Nanobody designs against ribosomal silencing factor RsfS

Target, RsfS: MHIDALKTLVLDALEELKARDIAVLDVSRLTSVTDLMVVASGTSNRHLAALSDKVIQAAKEQGVPPLGVEGEAGADWVLVDLGDLVVHIMLPETRELYDLERLWADLPTDGVALEEEAHGAS

Starting nanobody (each chain numbered sequentially): QVQLVESGGGLVQPGRSLRLSCAASGYTFRLLALAWYRQAPGKQRELVASINFNGSTNYADSVKGRFTISRDNGKNTVYLQMNSLKPEDTAVYYCNVPGMGYWGQGTQVTVSS

All structures and binding outcomes here are computed, with no measured affinity behind them.

1. Here is the binder carrying leucine 31 to tryptophan and asparagine 52 to serine, which is predicted to outperform the starting design. In CDR1, Leu31 touches target Val33, Leu79, Asp81 and Val86. Trp31 keeps Leu79 and Val86 and reaches Val27, Thr31, Thr34, Met37 and Trp104. Position 52, in CDR2, goes from marginal contact to nothing steady. The broad ring plausibly covers this largely nonpolar patch well enough to offset binder Arg30 losing its salt bridge to target Asp81, though neither replacement is tried alone. Both carry forward.

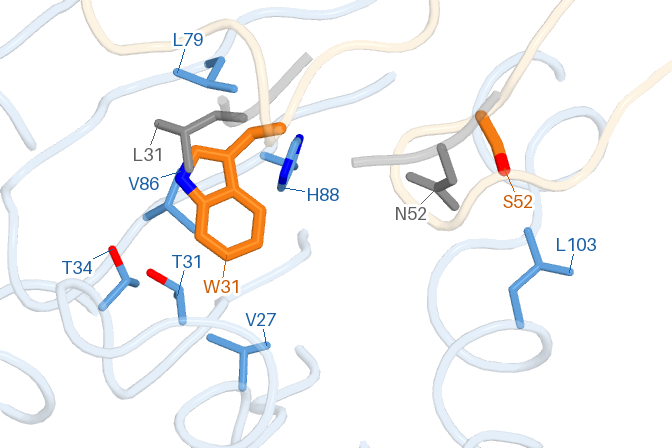
Leucine 31 to tryptophan and asparagine 52 to serine (old side chains gray, new ones orange), with target residues including Val27, Thr34, Leu79 and Val86 in blue. Here and below, any dashes link polar atoms that lie close in one sampled model; some don't hold up in repeat predictions, and the text doesn't count them.

2. With threonine 28 to isoleucine and serine 56 to alanine, the binder's predicted hold is much weaker. No reliable pose emerges. In the running best, binder Thr28 lies against target Gly68, Glu70 and Leu79 and hydrogen-bonds to Glu70, while Ser56 only grazes target Leu103. Isoleucine has no hydroxyl to offer that carboxylate, making it the likelier culprit.

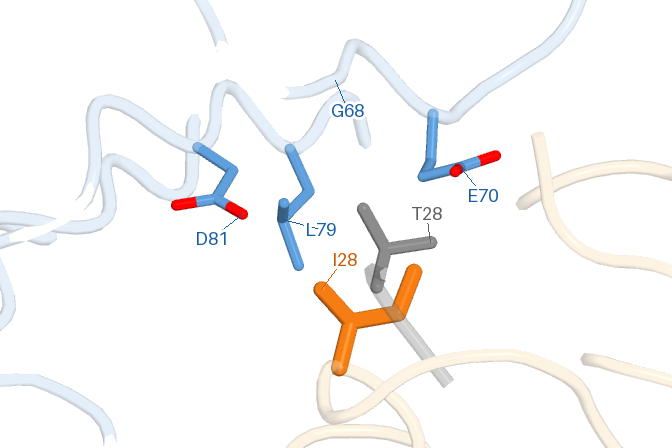
Threonine 28 to isoleucine, with target Gly68, Glu70, Leu79 and Asp81.

3. On this prediction, leucine 32 to phenylalanine with tyrosine 102 to proline would make binding far weaker. Both original residues rest on target Glu70, and CDR3's Tyr102 also hydrogen-bonds to it and to the Gly71 backbone. The new design has no dependable pose. Proline gives up the aromatic ring and hydroxyl, while phenylalanine may crowd its neighbors, so either could be responsible.

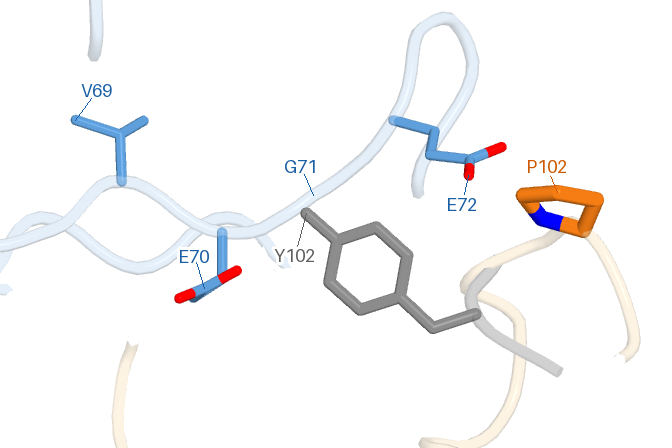
Tyrosine 102 to proline, overlaid on the earlier pose beside target Glu70, Gly71 and Glu72.

4. If phenylalanine 53 to arginine with tyrosine 102 to arginine is tested, it is expected to come out far behind the running best. The model cannot place this binder with confidence. Binder Phe53 sits among target Met37, Leu100 and Trp104, where a charge would probably be costly to bury. Arginine at 102 might seem to suit target Glu70 and Glu72, but any such benefit fails to rescue the pair.

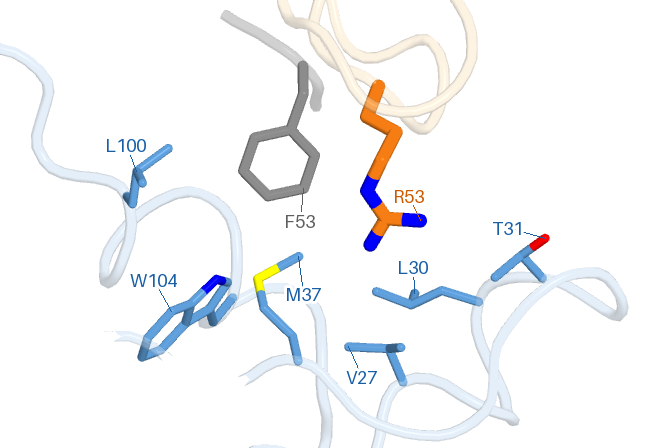
Phenylalanine 53 to arginine, with target Met37, Leu100 and Trp104.

5. For the arginine 30 to threonine design, the interface is predicted to bind worse. Binder Arg30 hydrogen-bonds to target Thr31, whereas Thr30 makes no lasting contact. As this is the only replacement, the cost belongs to this position, and a short side chain probably cannot reach the target.

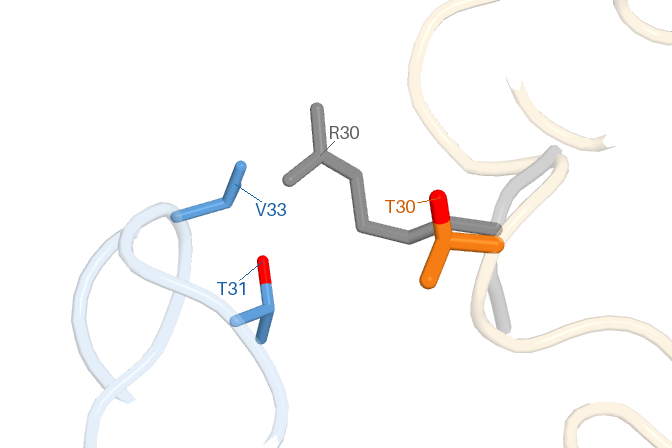
Arginine 30 to threonine, with target Thr31 and Val33.

6. Here's the takeaway for phenylalanine 53 to tryptophan with glycine 99 to histidine: predicted binding improves. Trp53 keeps the contacts with target Met37, Leu100 and Trp104 and adds Val27 and Leu30. In CDR3, His99 preserves glycine's backbone hydrogen bonds to target Asp76 and Trp77, adds another bond to Asp76, and nestles against Asp76, Trp77, Thr94 and Tyr98. Both seem to fill unused room, one with a nonpolar surface and one with a polar ring suited to a mixed site. Their shares cannot be separated, and both join the running best.

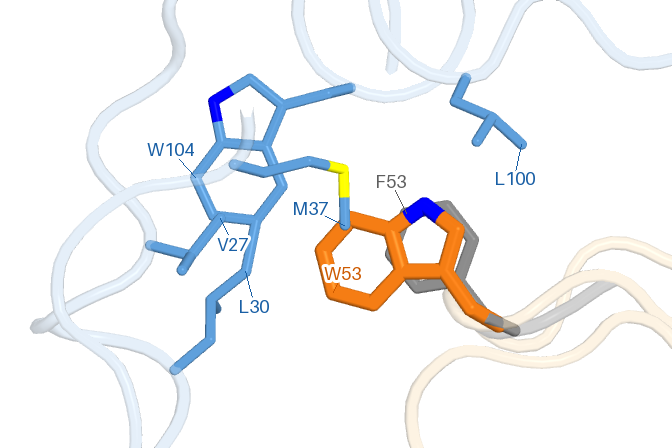
Phenylalanine 53 to tryptophan, with target Val27, Leu30, Met37, Leu100 and Trp104.

7. Next is the binder carrying tyrosine 27 to proline, which outperforms the running best in modelled binding. Tyr27 only skims target Asp81, and Pro27 skims Asp81 and Leu67, so local contacts explain little. Elsewhere, binder Trp53 gains contact with target Leu103. Proline may steady CDR1 in a useful shape, though that is an inference. It is kept.

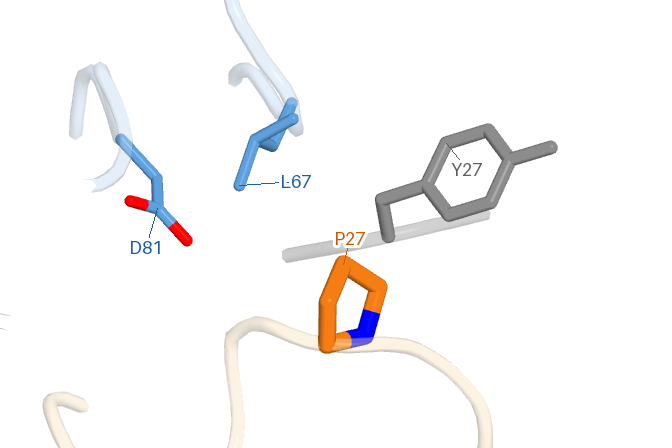
Tyrosine 27 to proline, with target Leu67 and Asp81.

8. In the design with proline 27 to leucine and glycine 55 to serine, the computed hold on the target is weaker. Leu27 only brushes target Asp81, Ser55 loses glycine's faint touch on target Trp104, and binder Trp53 no longer meets target Leu103. Since proline and glycine both have unusual backbone preferences, altered shape in either CDR1 or CDR2 could be the cause.

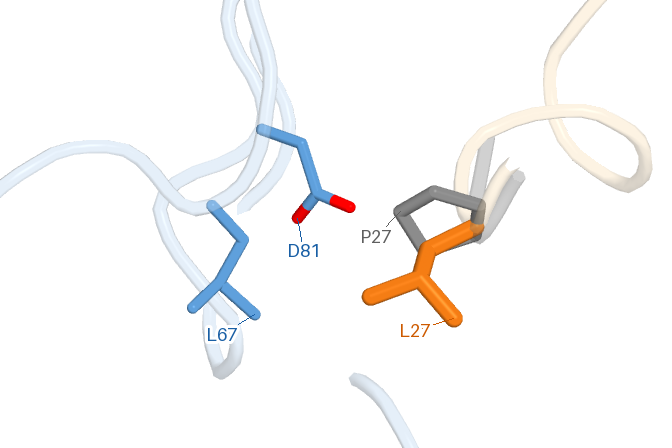
Proline 27 to leucine, with target Leu67 and Asp81.

9. Leucine 32 to methionine with glycine 55 to tyrosine would, on this prediction, weaken binding. Met32 still rests on target Glu70, and Tyr55 reaches target Pro108. Binder Asn54 and Met100 pick up target Leu107 and Leu79 respectively, while binder Tyr102 loses its packing against Gly71. These mostly added contacts do not explain the decline; losing glycine's flexibility might.

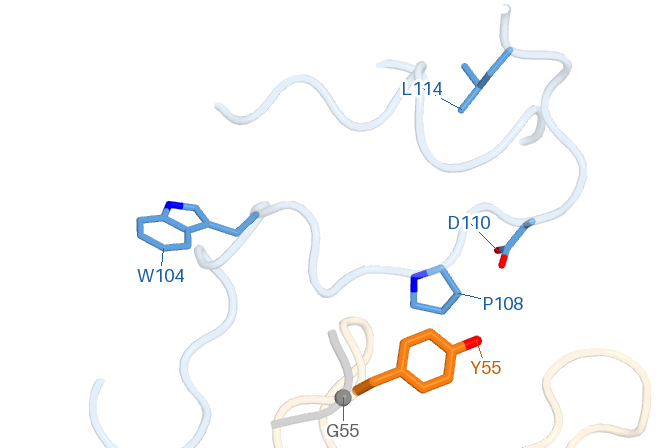
Glycine 55 to tyrosine, with target Trp104 and Pro108.

10. Tested alone, asparagine 54 to serine is expected to land far behind the running best. Binder Asn54 hydrogen-bonds to the backbone of target Asp99 and Arg102 and leans on Trp104. Ser54 holds none of these. Binder Ser52 and Trp53 also lose backbone bonds to target Tyr98 and Leu100, and binder Trp31 slips off Val27. The asparagine amide appears to anchor a network that the shorter serine cannot sustain.

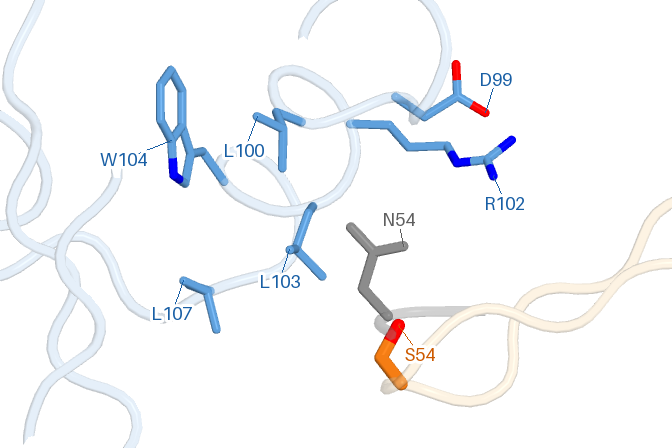
Asparagine 54 to serine, with target Asp99, Arg102 and Trp104.

11. For alanine 33 to valine with serine 56 to asparagine, the modelled interface binds worse. Val33 meets target Trp77 and Tyr98 just as alanine does, while Asn56 loses serine's light contacts. The binder shifts, and its Leu32, Ser52 and Trp53 lose their links to target Glu70, Tyr98 and Val27 respectively. Valine may be too bulky against the two rings, although position 56 could contribute.

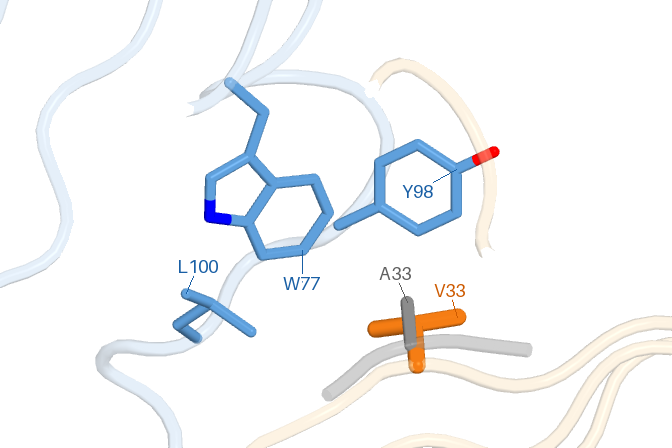
Alanine 33 to valine, with target Trp77, Tyr98 and Leu100.

12. The takeaway for proline 27 to aspartate with glycine 101 to proline is that predicted binding deteriorates sharply. No credible pose is found, although binder Pro27 and Gly101 hardly contact the target. Aspartate would bring negative charge near target Asp81. Proline could distort CDR3 between binder Met100 and Tyr102, which both grip target Glu70 to Glu72.

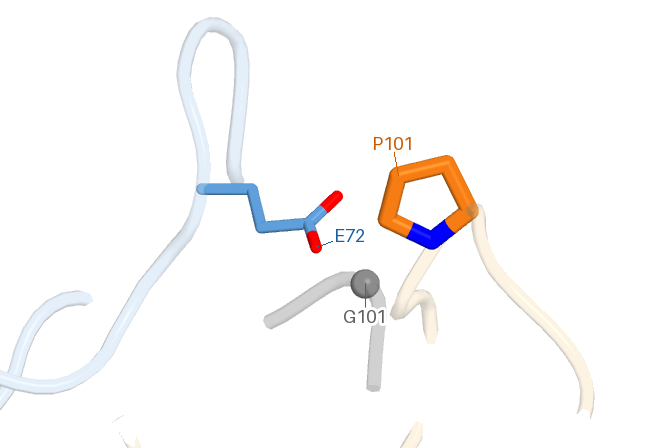
Glycine 101 to proline, overlaid on the earlier pose beside target Glu72.

13. This binder carries arginine 30 to serine and tryptophan 31 to methionine, and is predicted to underperform the running best by a wide margin. Arg30, by now bonded to the backbone of target Pro108, gives way to a serine that only grazes Val33. Met31 keeps target Thr34 and Val86 and gains Val33, but loses Val27, Thr31 and Met37. The pose shifts, and binder Trp53 leaves target Leu100. Shorter reach and a smaller nonpolar surface probably both hurt.

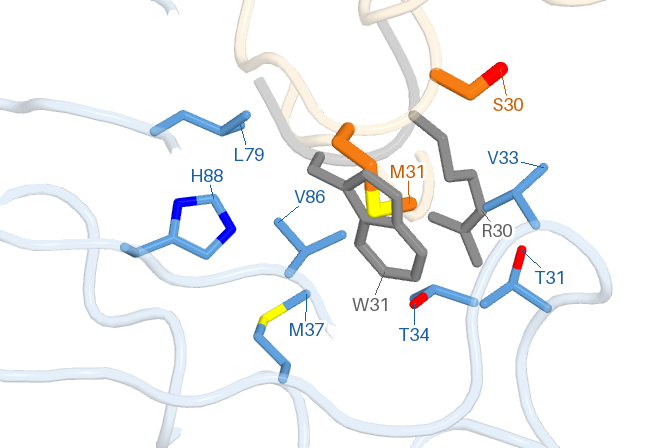
Tryptophan 31 to methionine and arginine 30 to serine, with target Thr31, Val33, Thr34, Met37 and Val86.

14. With alanine 33 to glutamate and serine 52 to phenylalanine, the binder's expected hold is weaker. Glu33 hydrogen-bonds to target Tyr98 but leaves Trp77. Phe52 trades serine's bond to the Tyr98 backbone for contact with target Trp77, Tyr98, Leu100 and Leu103. The binder moves, however, pulling both its tryptophans at 31 and 53 off target Val27, and its Leu32 off Glu70. The extra bulk seems to gain local contacts at the expense of the overall fit.

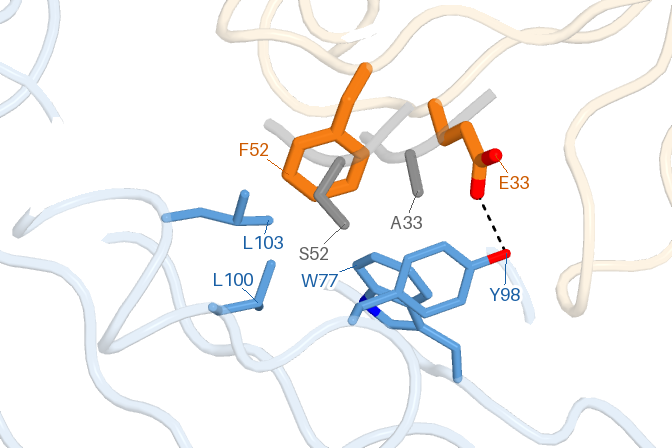
Serine 52 to phenylalanine and alanine 33 to glutamate, with target Trp77, Tyr98, Leu100 and Leu103.

15. On this prediction, leucine 32 to proline with tyrosine 59 to tryptophan would make binding much weaker. The pose becomes unreliable. Binder Tyr59 has no steady target contact to lose, whereas Leu32 rests on target Glu70. Proline might bend CDR1 right beside Trp31, though an indirect effect from position 59 remains possible.

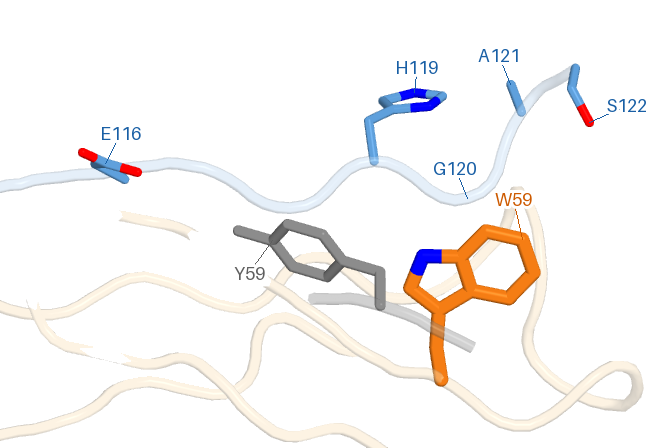
Tyrosine 59 to tryptophan, with target Glu116, His119 and Ser122.

16. If leucine 32 to isoleucine with proline 98 to asparagine is tested, the prediction is that it falls far behind the running best. No convincing pose appears. Binder Pro98 sits against target Tyr98 and may position the neighboring His99, jobs that a flexible, polar asparagine could do poorly. Isoleucine also branches closer to the backbone than leucine, so the cause stays uncertain.

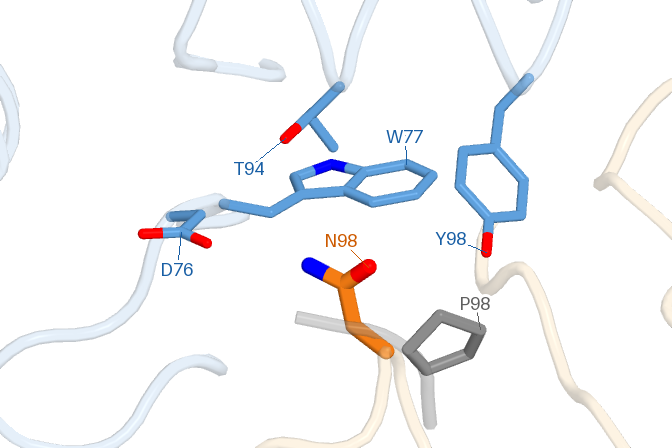
Proline 98 to asparagine, overlaid on the earlier pose with target Asp76, Trp77, Thr94 and Tyr98.

17. For arginine 30 to serine with tyrosine 102 to phenylalanine, the computed interface binds far worse. Phe102 still lies along target Glu70, Gly71 and Glu72, but without a hydroxyl it loses the hydrogen bonds to Glu70 and Gly71. Ser30 loses arginine's bond to target Pro108, and binder Asn54 lets go of the Asp99 backbone. Keeping the ring is apparently not enough when these polar links go together.

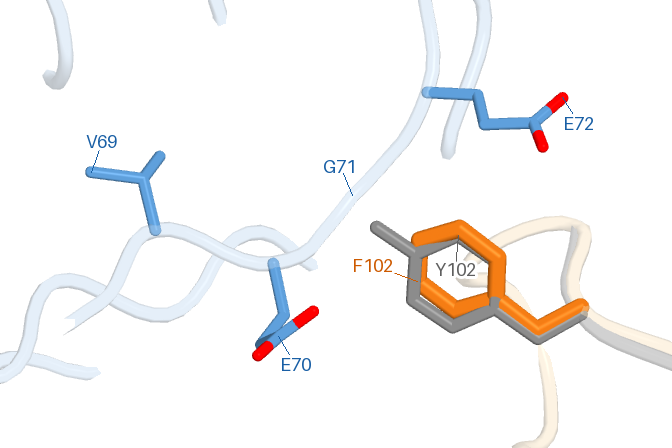
Tyrosine 102 to phenylalanine, with target Glu70, Gly71 and Glu72.

The overall best is design 7, which has a confidently modelled interface and is predicted to bind far better than the start. It carries Pro27, Trp31, Ser52, Trp53 and His99.

Final sequence: QVQLVESGGGLVQPGRSLRLSCAASGPTFRWLALAWYRQAPGKQRELVASISWNGSTNYADSVKGRFTISRDNGKNTVYLQMNSLKPEDTAVYYCNVPHMGYWGQGTQVTVSS

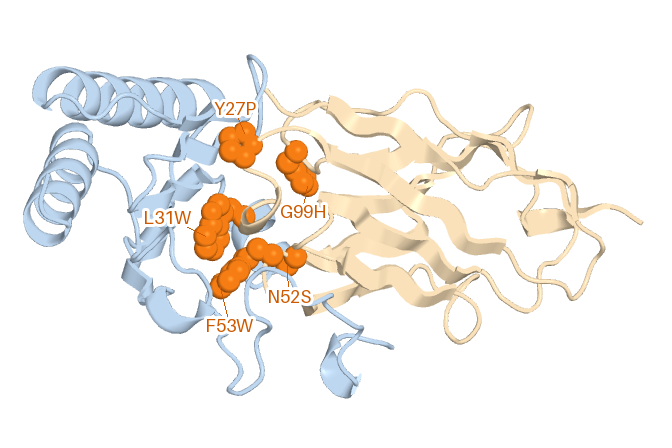
The final complex, with the target pale blue, the binder pale orange and side chains that differ from the start as orange spheres.

The predictions favor large aromatic side chains at binder positions 31 and 53, covering the target's nonpolar surface around Val27, Met37, Val86 and Leu100. They also favor histidine at binder 99, where it can bond to target Asp76 and lie against Trp77 and Tyr98.

Around that core, the target seems to want well-placed hydrogen bonds. Binder Asn54 serves the backbone of target Asp99 and Arg102, the hydroxyls of binder Thr28 and Tyr102 serve target Glu70, and binder Arg30 supplies reach. Binder Met100 adds a backbone bond to target Glu72. Proline is favored at binder 27, perhaps for loop shape.

The predictions argue against shortening binder residues 30 or 54. More tentatively, since the evidence comes from paired replacements, avoid removing those two hydroxyls, putting a charge at 53, enlarging Ala33 or Ser52, or replacing Leu32, Gly55, Pro98 or Gly101. New contacts appear to help only when the existing fit survives.